# Side-chain replacements in a minibinder against UPF0102 protein CK544_05325

A tryptophan on one of the target's strands lies at the centre of this binding site, where a helix and a loop of the binder close around it. The target is UPF0102 protein CK544_05325 from Planctomycetota, and its partner is a 70-residue minibinder. All structures and binding outcomes here are a model's predictions, not measurements.

Target sequence: MCAAFPPHRHGREDFAHTLAAMEPTSNSLSRAEIGVAGERAAAQYLADRGYTVMERNLRIGDDEADIVAMAPGGAVAIVEVKTRRGPWNPEERVDAVKQGNLVRLAATLLERPEFHDRMFQFDVVAVSVETDGTLTVLHWPHAFDAGGTPW

Starting binder sequence: MKVLELDKLNPEDRKIVSEVLNKIAEALGEGKPPEKAVIMADDAETLRRFLSGVPSELVDKVVKIFEASQ

Computed backbone of the complex, before any changes:
Amino acid sequence: MCAAFPPHRHGREDFAHTLAAMEPTSNSLSRAEIGVAGERAAAQYLADRGYTVMERNLRIGDDEADIVAMAPGGAVAIVEVKTRRGPWNPEERVDAVKQGNLVRLAATLLERPEFHDRMFQFDVVAVSVETDGTLTVLHWPHAFDAGGTPW
Amino acid sequence: MKVLELDKLNPEDRKIVSEVLNKIAEALGEGKPPEKAVIMADDAETLRRFLSGVPSELVDKVVKIFEASQ
């Protein structure tokens, strides 16, 4: 059963107030609605895995991070969420320039007192929403780093 | 929701699951998945449907590993 009511609350941001009349997932969901559902599912998944979600949709200049979270080991995870409906299609491509944008965003966060002595990691979470409302989540922790590891 | 953690699989099963995750990661513009990659799906049938774009021989193996790891 799809959880019609909201993702679990996190201390920095409370999405429950924005979901007062959440509808079940359906075949008619727009691309934007699928994206919101996917980010919500990713945040819940990360929380269940011991992450502490700190920010969602954090925008600094032209750079945007879908989720900023504390990983269980104490690193700050900058998380890219990739959402789609239906089966994985191997011919679908995602723009690879995003890695550089996230590295810049992390560098900016390092200047803040709450982050300056933390290690950063860059995770990818892919979410698929099936036609019956069921979810598949793939998580690649530490998918790449600023030092050029090909992840 | 059921979870398969790559780093908890025996080496043979890890290689099979990693092959599928690599195909997905390449399409997403990412590199090779780390040893700690995670798959979560409501059930094996949901996972199979998600992977229907992957060669069926690999899907069959991954779904069997997913079921056995539960």

At the start, the binder's first helix lies against that tryptophan, Trp140, and the target's Trp88 and Leu138. Its second strand pairs with the backbone of target Val137 and His139. Each design is made from the best one so far, called the parent, and compared with it.

1. Do alanine in place of Leu28 and phenylalanine in place of Val38 make this a weaker binder? Yes, it is predicted to be far weaker. In the parent, Leu28 of the first helix rests against target Lys82, Trp88 and Trp140, while Val38 of the second strand meets target Tyr45. The variant has no reliable placement on the target. Lost packing and added bulk may both matter, but their effects cannot be separated here.

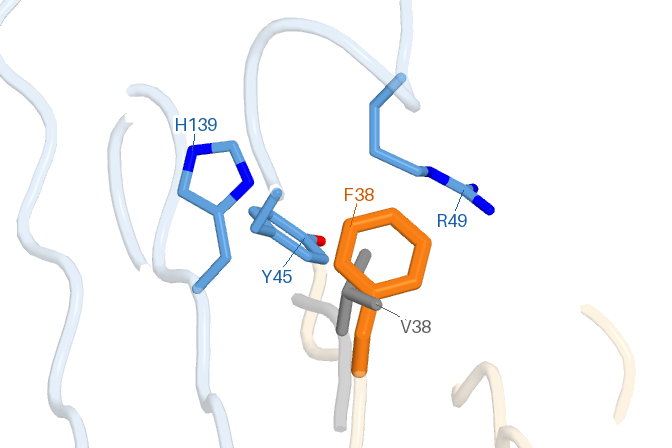
Phenylalanine in place of binder Val38, near target Tyr45, Arg49 and His139, with the old side chain gray, the new one orange and target residues blue. The close-ups each come from a single predicted structure, whose polar contacts are dashed; the text follows the consensus of the predictions, so the two can differ.

2. What is the verdict on glutamate in place of the binder's Leu21 and arginine in place of its Leu47? The pair is predicted to be very detrimental. Leu21 of the first helix lies against target Leu138, and Leu47 of the second only grazes target Thr136. The model finds no convincing way to seat the variant. Putting charges into nonpolar surroundings could disturb the interface or the binder's own fold.

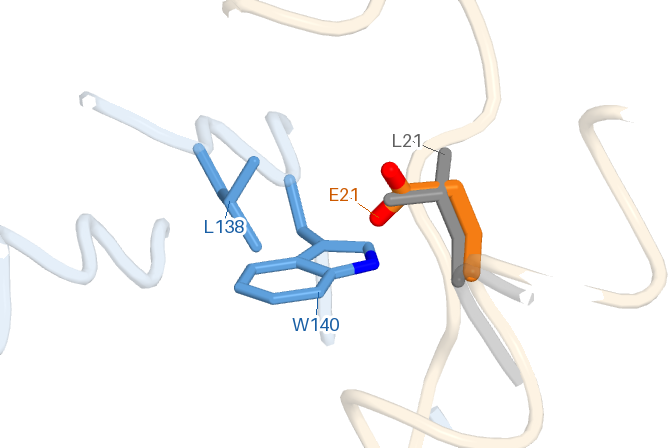
Glutamate in place of binder Leu21, overlaid on the parent's pose beside target Leu138 and Trp140.

3. Does arginine in place of Lys32 make this a better binder? No, predicted binding is about the same. The loop lysine leans on target Trp151, whereas arginine finds no lasting partner, and binder Leu28 also leaves target Trp88. The Trp151 contact therefore seems to contribute little. The parent stays.

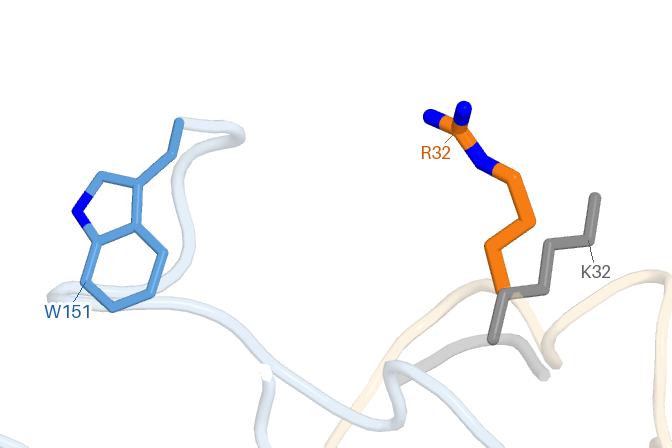
Arginine in place of binder Lys32, with target Trp151.

4. Does the binder lose affinity with valine in place of Leu28 and methionine in place of Ala41? Yes, predicted affinity falls sharply, and no dependable bound arrangement emerges. Valine is shorter than leucine and less suited to a helix, so it may miss the target's tryptophans. Methionine may crowd the second strand, where alanine just brushes target Leu135 and Thr136. Either replacement could be responsible.

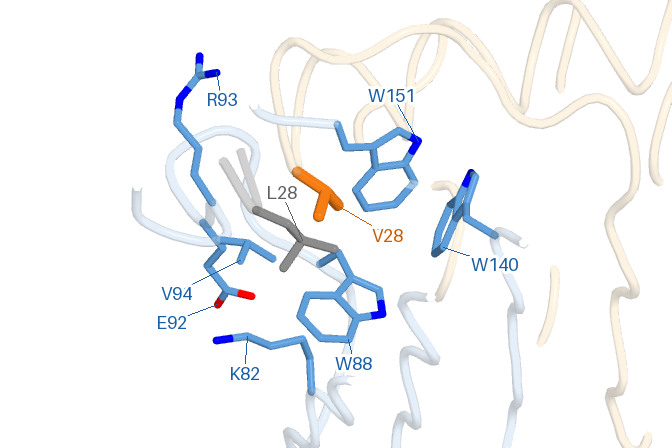
Valine in place of binder Leu28, with target residues including Lys82, Trp88 and Trp140.

5. Does leucine in place of Glu30 make this a weaker binder? No, it is predicted to be a far stronger one. The loop glutamate forms a salt bridge with target Lys82, hydrogen-bonds to target Gln99 and touches target Val124. Leucine gives up the polar links and settles among the target's Val94, Val124 and Trp140, while binder Lys32 leaves target Trp151. Covering this nonpolar patch is probably worth more than holding a charge beside it. This design becomes the parent.

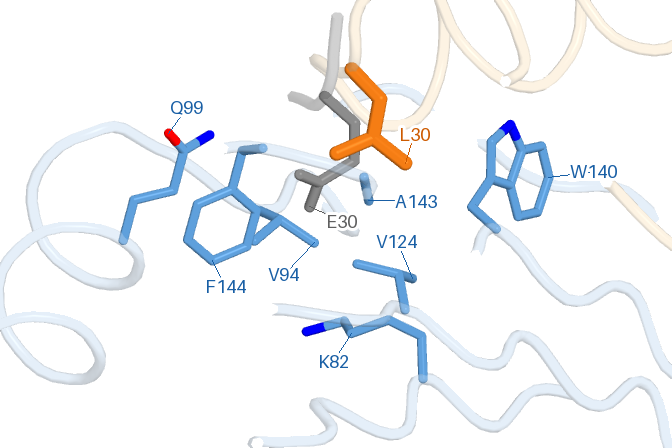
Leucine in place of binder Glu30, among target residues including Lys82, Val94, Gln99, Val124 and Trp140.

6. What is the verdict on lysine in place of the binder's Glu26? It is neutral in the model. This first-helix position hydrogen-bonds through its backbone to target Arg93, which the lysine only skims. Elsewhere, binder Lys32 gains contact with target Phe144 and a salt bridge to target Asp145, while binder Pro34 leaves target Pro141. These shifts may offset each other, and the parent is kept.

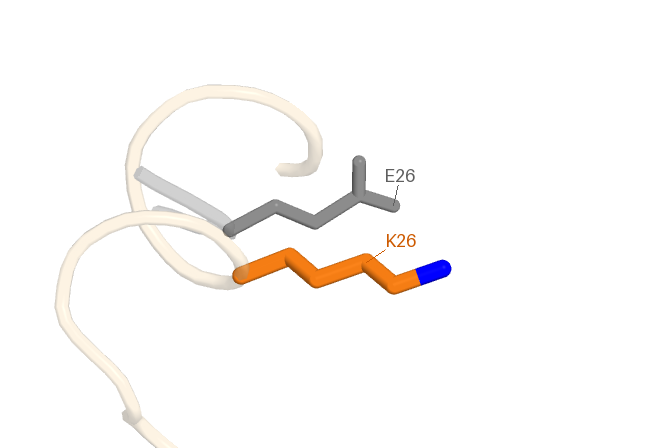
Lysine in place of binder Glu26, with no target residue near enough to draw.

7. Do isoleucine in place of Ala25 and alanine in place of Leu28 make this a better binder? No, the prediction is for a worse one. Both sit in the first helix, and position 25 touches target Trp140 either way. Ala28 keeps the backbone hydrogen bond to target Val94 but loses leucine's packing against target Trp88, Glu92 and Trp140. That loss is a plausible cause, though isoleucine may contribute.

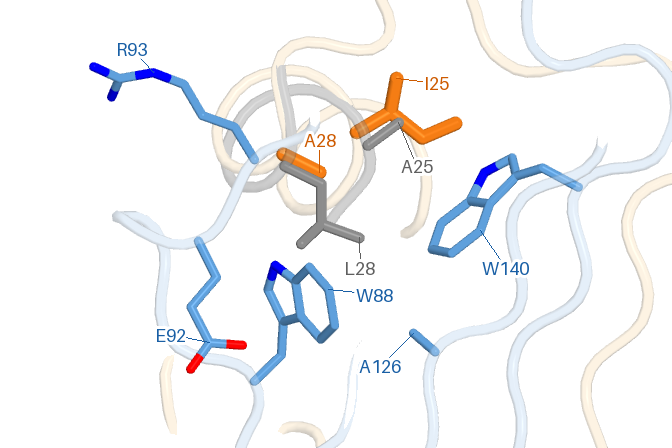
Alanine in place of binder Leu28 and isoleucine in place of Ala25, near target Trp88, Glu92 and Trp140.

8. Does the binder lose affinity with tyrosine in place of Asp42? No, it gains predicted affinity. Both residues touch target Thr134 from the loop after the second strand, but tyrosine here lacks aspartate's hydrogen bonds to target Leu135. Binder Lys36 and Val38 pick up target Pro141 and Arg49 respectively, while binder Ile39 and Ala41 slip from target Leu138 and Thr136. These mixed changes do not clearly explain the gain. Tyr42 is carried forward.

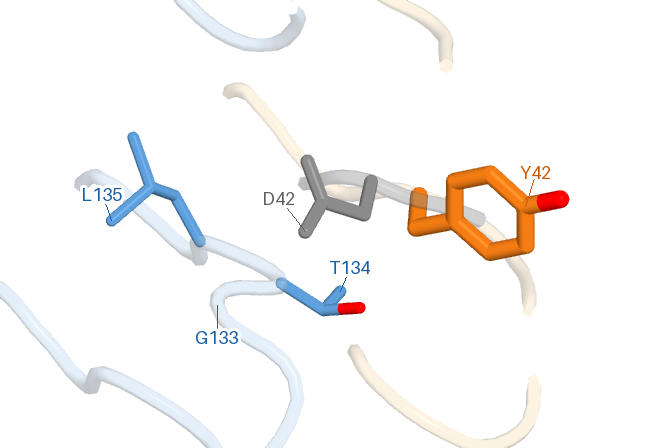
Tyrosine in place of binder Asp42, beside target Gly133, Thr134 and Leu135.

9. Do asparagine in place of Gly31 and arginine in place of Lys32 weaken the binder? Yes, modelled binding is weaker. In the parent, these loop residues hardly engage the target. Asn31 now brushes target Gln99 and Ala143, and Arg32 lies along target His142, Ala143 and Phe144, hydrogen-bonding to the histidine's backbone. The added contacts do not account for the decline. The loop may need glycine's flexibility, but this pair does not isolate that effect.

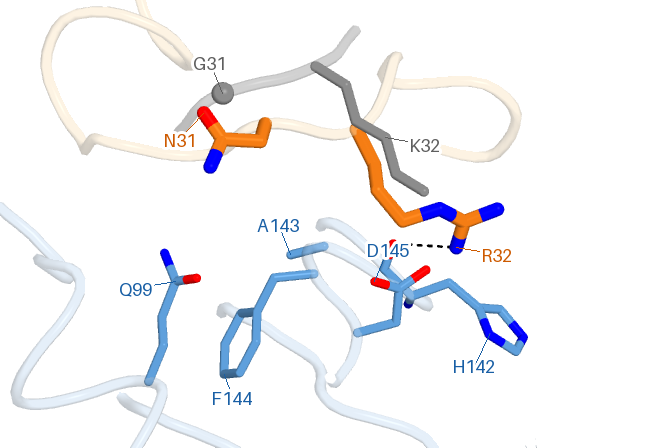
Asparagine in place of binder Gly31 and arginine in place of Lys32, with the parent overlaid on the new pose near target Gln99 and His142 to Asp145.

10. How does glycine in place of the binder's Leu28 fare? It is computed to be highly detrimental. Leucine presses against target Trp88 and Trp140 and shares a backbone hydrogen bond with target Val94, whereas glycine only skirts the target loop around Trp88. Binder Leu21 and Ile24 also lose target Leu138. This lone replacement suggests that leucine anchors the first helix, through packing and perhaps helix stability, which fits the earlier designs that shorten it.

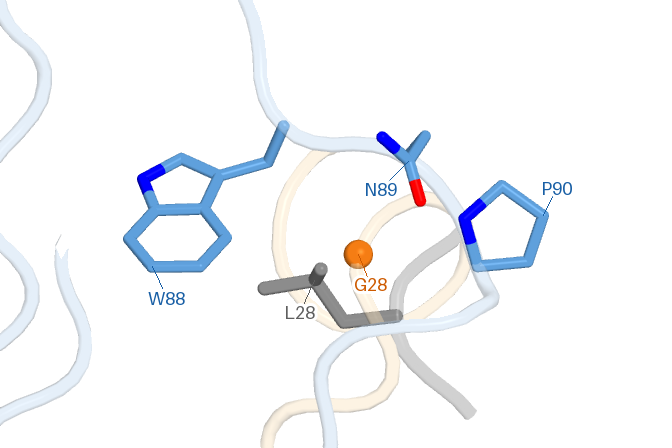
Glycine in place of binder Leu28, with the parent overlaid on the new pose near target Trp88, Asn89 and Pro90.

11. Do alanines in place of Met40 and Phe50 make this a better binder? Yes, the model predicts that they do. In the second strand, Ala40 loses methionine's packing against target Val137 but keeps the backbone bond to it and still meets target Tyr45. In the second helix, Phe50 spans target Trp88, Ser128, Thr136 and Leu138, while alanine retains only Thr136. Binder Met1, Glu5 and Leu28 gain contacts with target Val137, Arg49 and Glu92 respectively. Less bulk may let the binder settle more comfortably, though neither replacement can be credited alone. Both enter the parent.

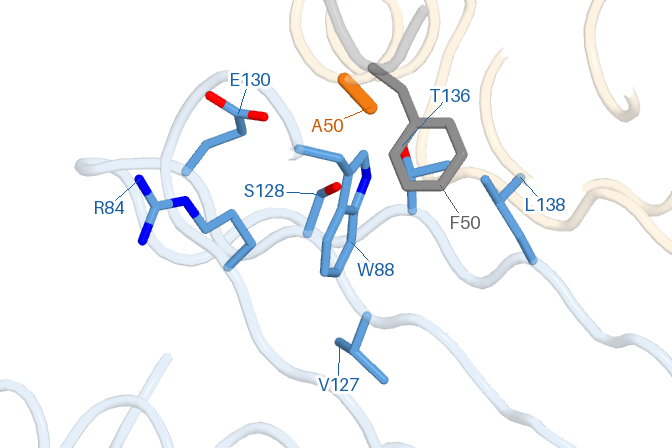
Alanine in place of binder Phe50, with target residues including Trp88, Ser128, Thr136 and Leu138.

12. Does the binder lose affinity with phenylalanine in place of Val38 alone? Yes, predicted affinity is lost. The strand keeps its backbone bond to target His139, but the ring lies against target Arg49, His139 and Pro141 instead of valine's partner, Tyr45. Binder Glu5 and Pro34 lose their packing against target Arg49 and Pro141, suggesting that the ring displaces useful neighbours.

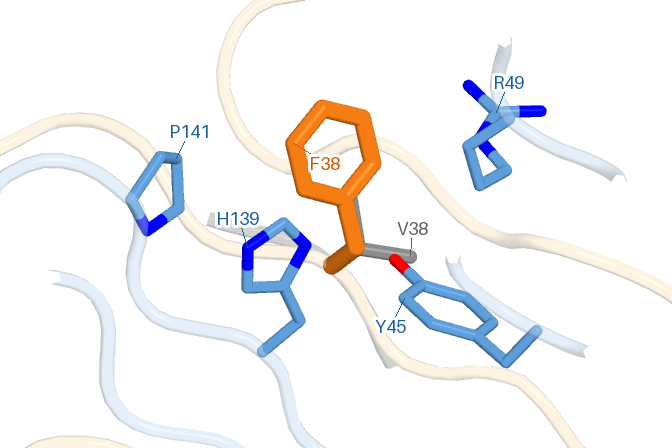
Phenylalanine in place of binder Val38, with target Tyr45, Arg49, His139 and Pro141.

13. Does glutamate in place of Ile24 make this a weaker binder? Yes, it is expected to be weaker. From the first helix, isoleucine fits among target Trp88, Leu138 and Trp140. Glutamate still touches the latter two, hydrogen-bonds to Trp88 and forms a salt bridge with target Arg84, but binder Pro34 loses target Trp140 and Pro141. The new polar bonds probably do not repay the cost of partly burying a charge.

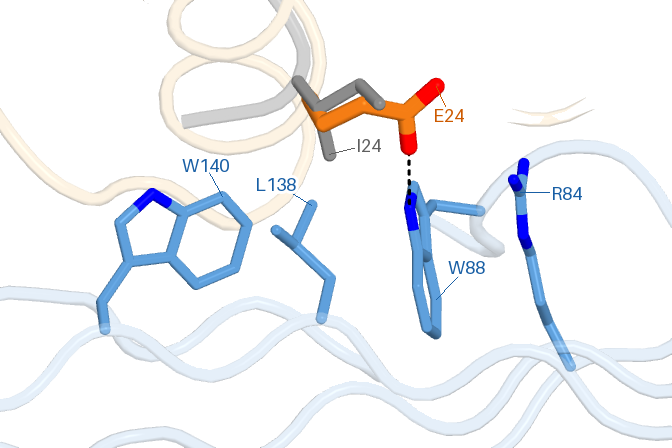
Glutamate in place of binder Ile24, with target Arg84, Trp88, Leu138 and Trp140.

14. What is the verdict on tryptophan in place of the binder's Leu30? It is predicted to be detrimental. Tryptophan keeps this loop position's contacts with target Val124 and Trp140 and also reaches target Val94 and Ala143, so lost contact is not the explanation. The patch may suit a medium nonpolar side chain better than either a large rigid ring or the original glutamate.

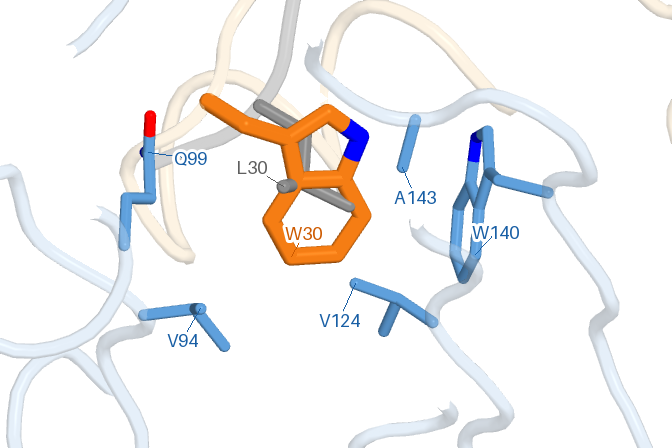
Tryptophan in place of binder Leu30, among target Val94, Gln99, Val124, Trp140 and Ala143.

15. Do phenylalanine in place of Pro34 and tyrosine in place of Thr46 improve the binder? No, computed binding is much the same. In the loop, Phe34 keeps target Trp140 and trades target Pro141 for Ala143. In the second helix, Thr46 hydrogen-bonds to target Thr134 and Thr136, whereas tyrosine bonds to target Asp132 and lies against target Glu130 and Thr134. Binder Leu21 gains target Trp140 as binder Leu30 loses it. Gains and losses may cancel, and the parent stays.

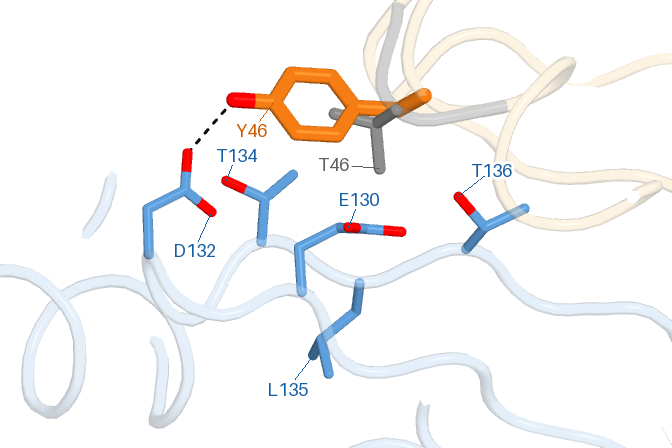
Tyrosine in place of binder Thr46, with target Glu130, Asp132, Thr134, Leu135 and Thr136.

16. Does tyrosine in place of Ala40 cost the binder affinity? Yes, modelled affinity falls. This strand position still meets target Tyr45 and bonds to the backbone of target Val137, but binder Met1 no longer rests on that valine. The Met1 contact is also absent with methionine at position 40, so a large side chain here may get in its way.

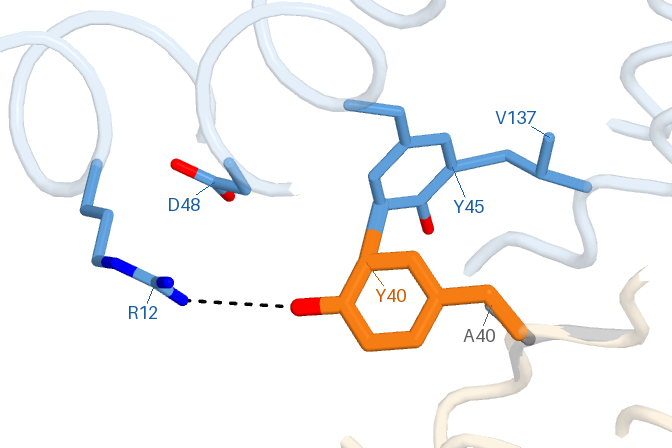
Tyrosine in place of binder Ala40, with target Arg12, Tyr45, Asp48 and Val137.

The best overall is design 11, which is predicted to bind far better than the start, with a confidently modelled interface. It carries leucine in place of Glu30, tyrosine in place of Asp42, and alanines in place of Met40 and Phe50.

Final binder sequence: MKVLELDKLNPEDRKIVSEVLNKIAEALGLGKPPEKAVIAAYDAETLRRALSGVPSELVDKVVKIFEASQ

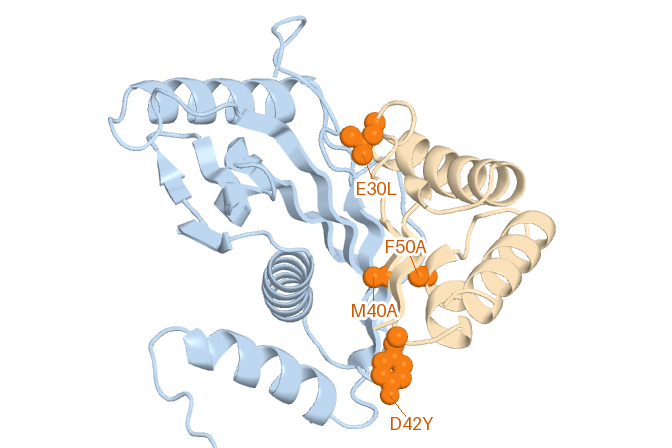
The whole final complex, with the target pale blue, the binder pale orange and side chains that differ from the start as orange spheres.

The predictions favor a binder that covers the target's Trp88, Val124, Leu138 and Trp140 with medium aliphatic side chains. Single replacements support binder Ile24, Leu28 and Leu30, while the evidence for Leu21 comes only from a pair. Charge at binder positions 24 or 30 is disfavored even when it makes a salt bridge, as are shortening Leu28 and enlarging Leu30 to tryptophan.

Along the target's Val137 and His139, the predictions favor backbone pairing with compact binder side chains, valine at 38 and alanine at 40. They also prefer tyrosine to aspartate at binder position 42, and support alanine at 50 only in combination with Ala40. Aromatic rings at 38 or 40 are best avoided, since predicted binding falls even though the backbone bonds survive.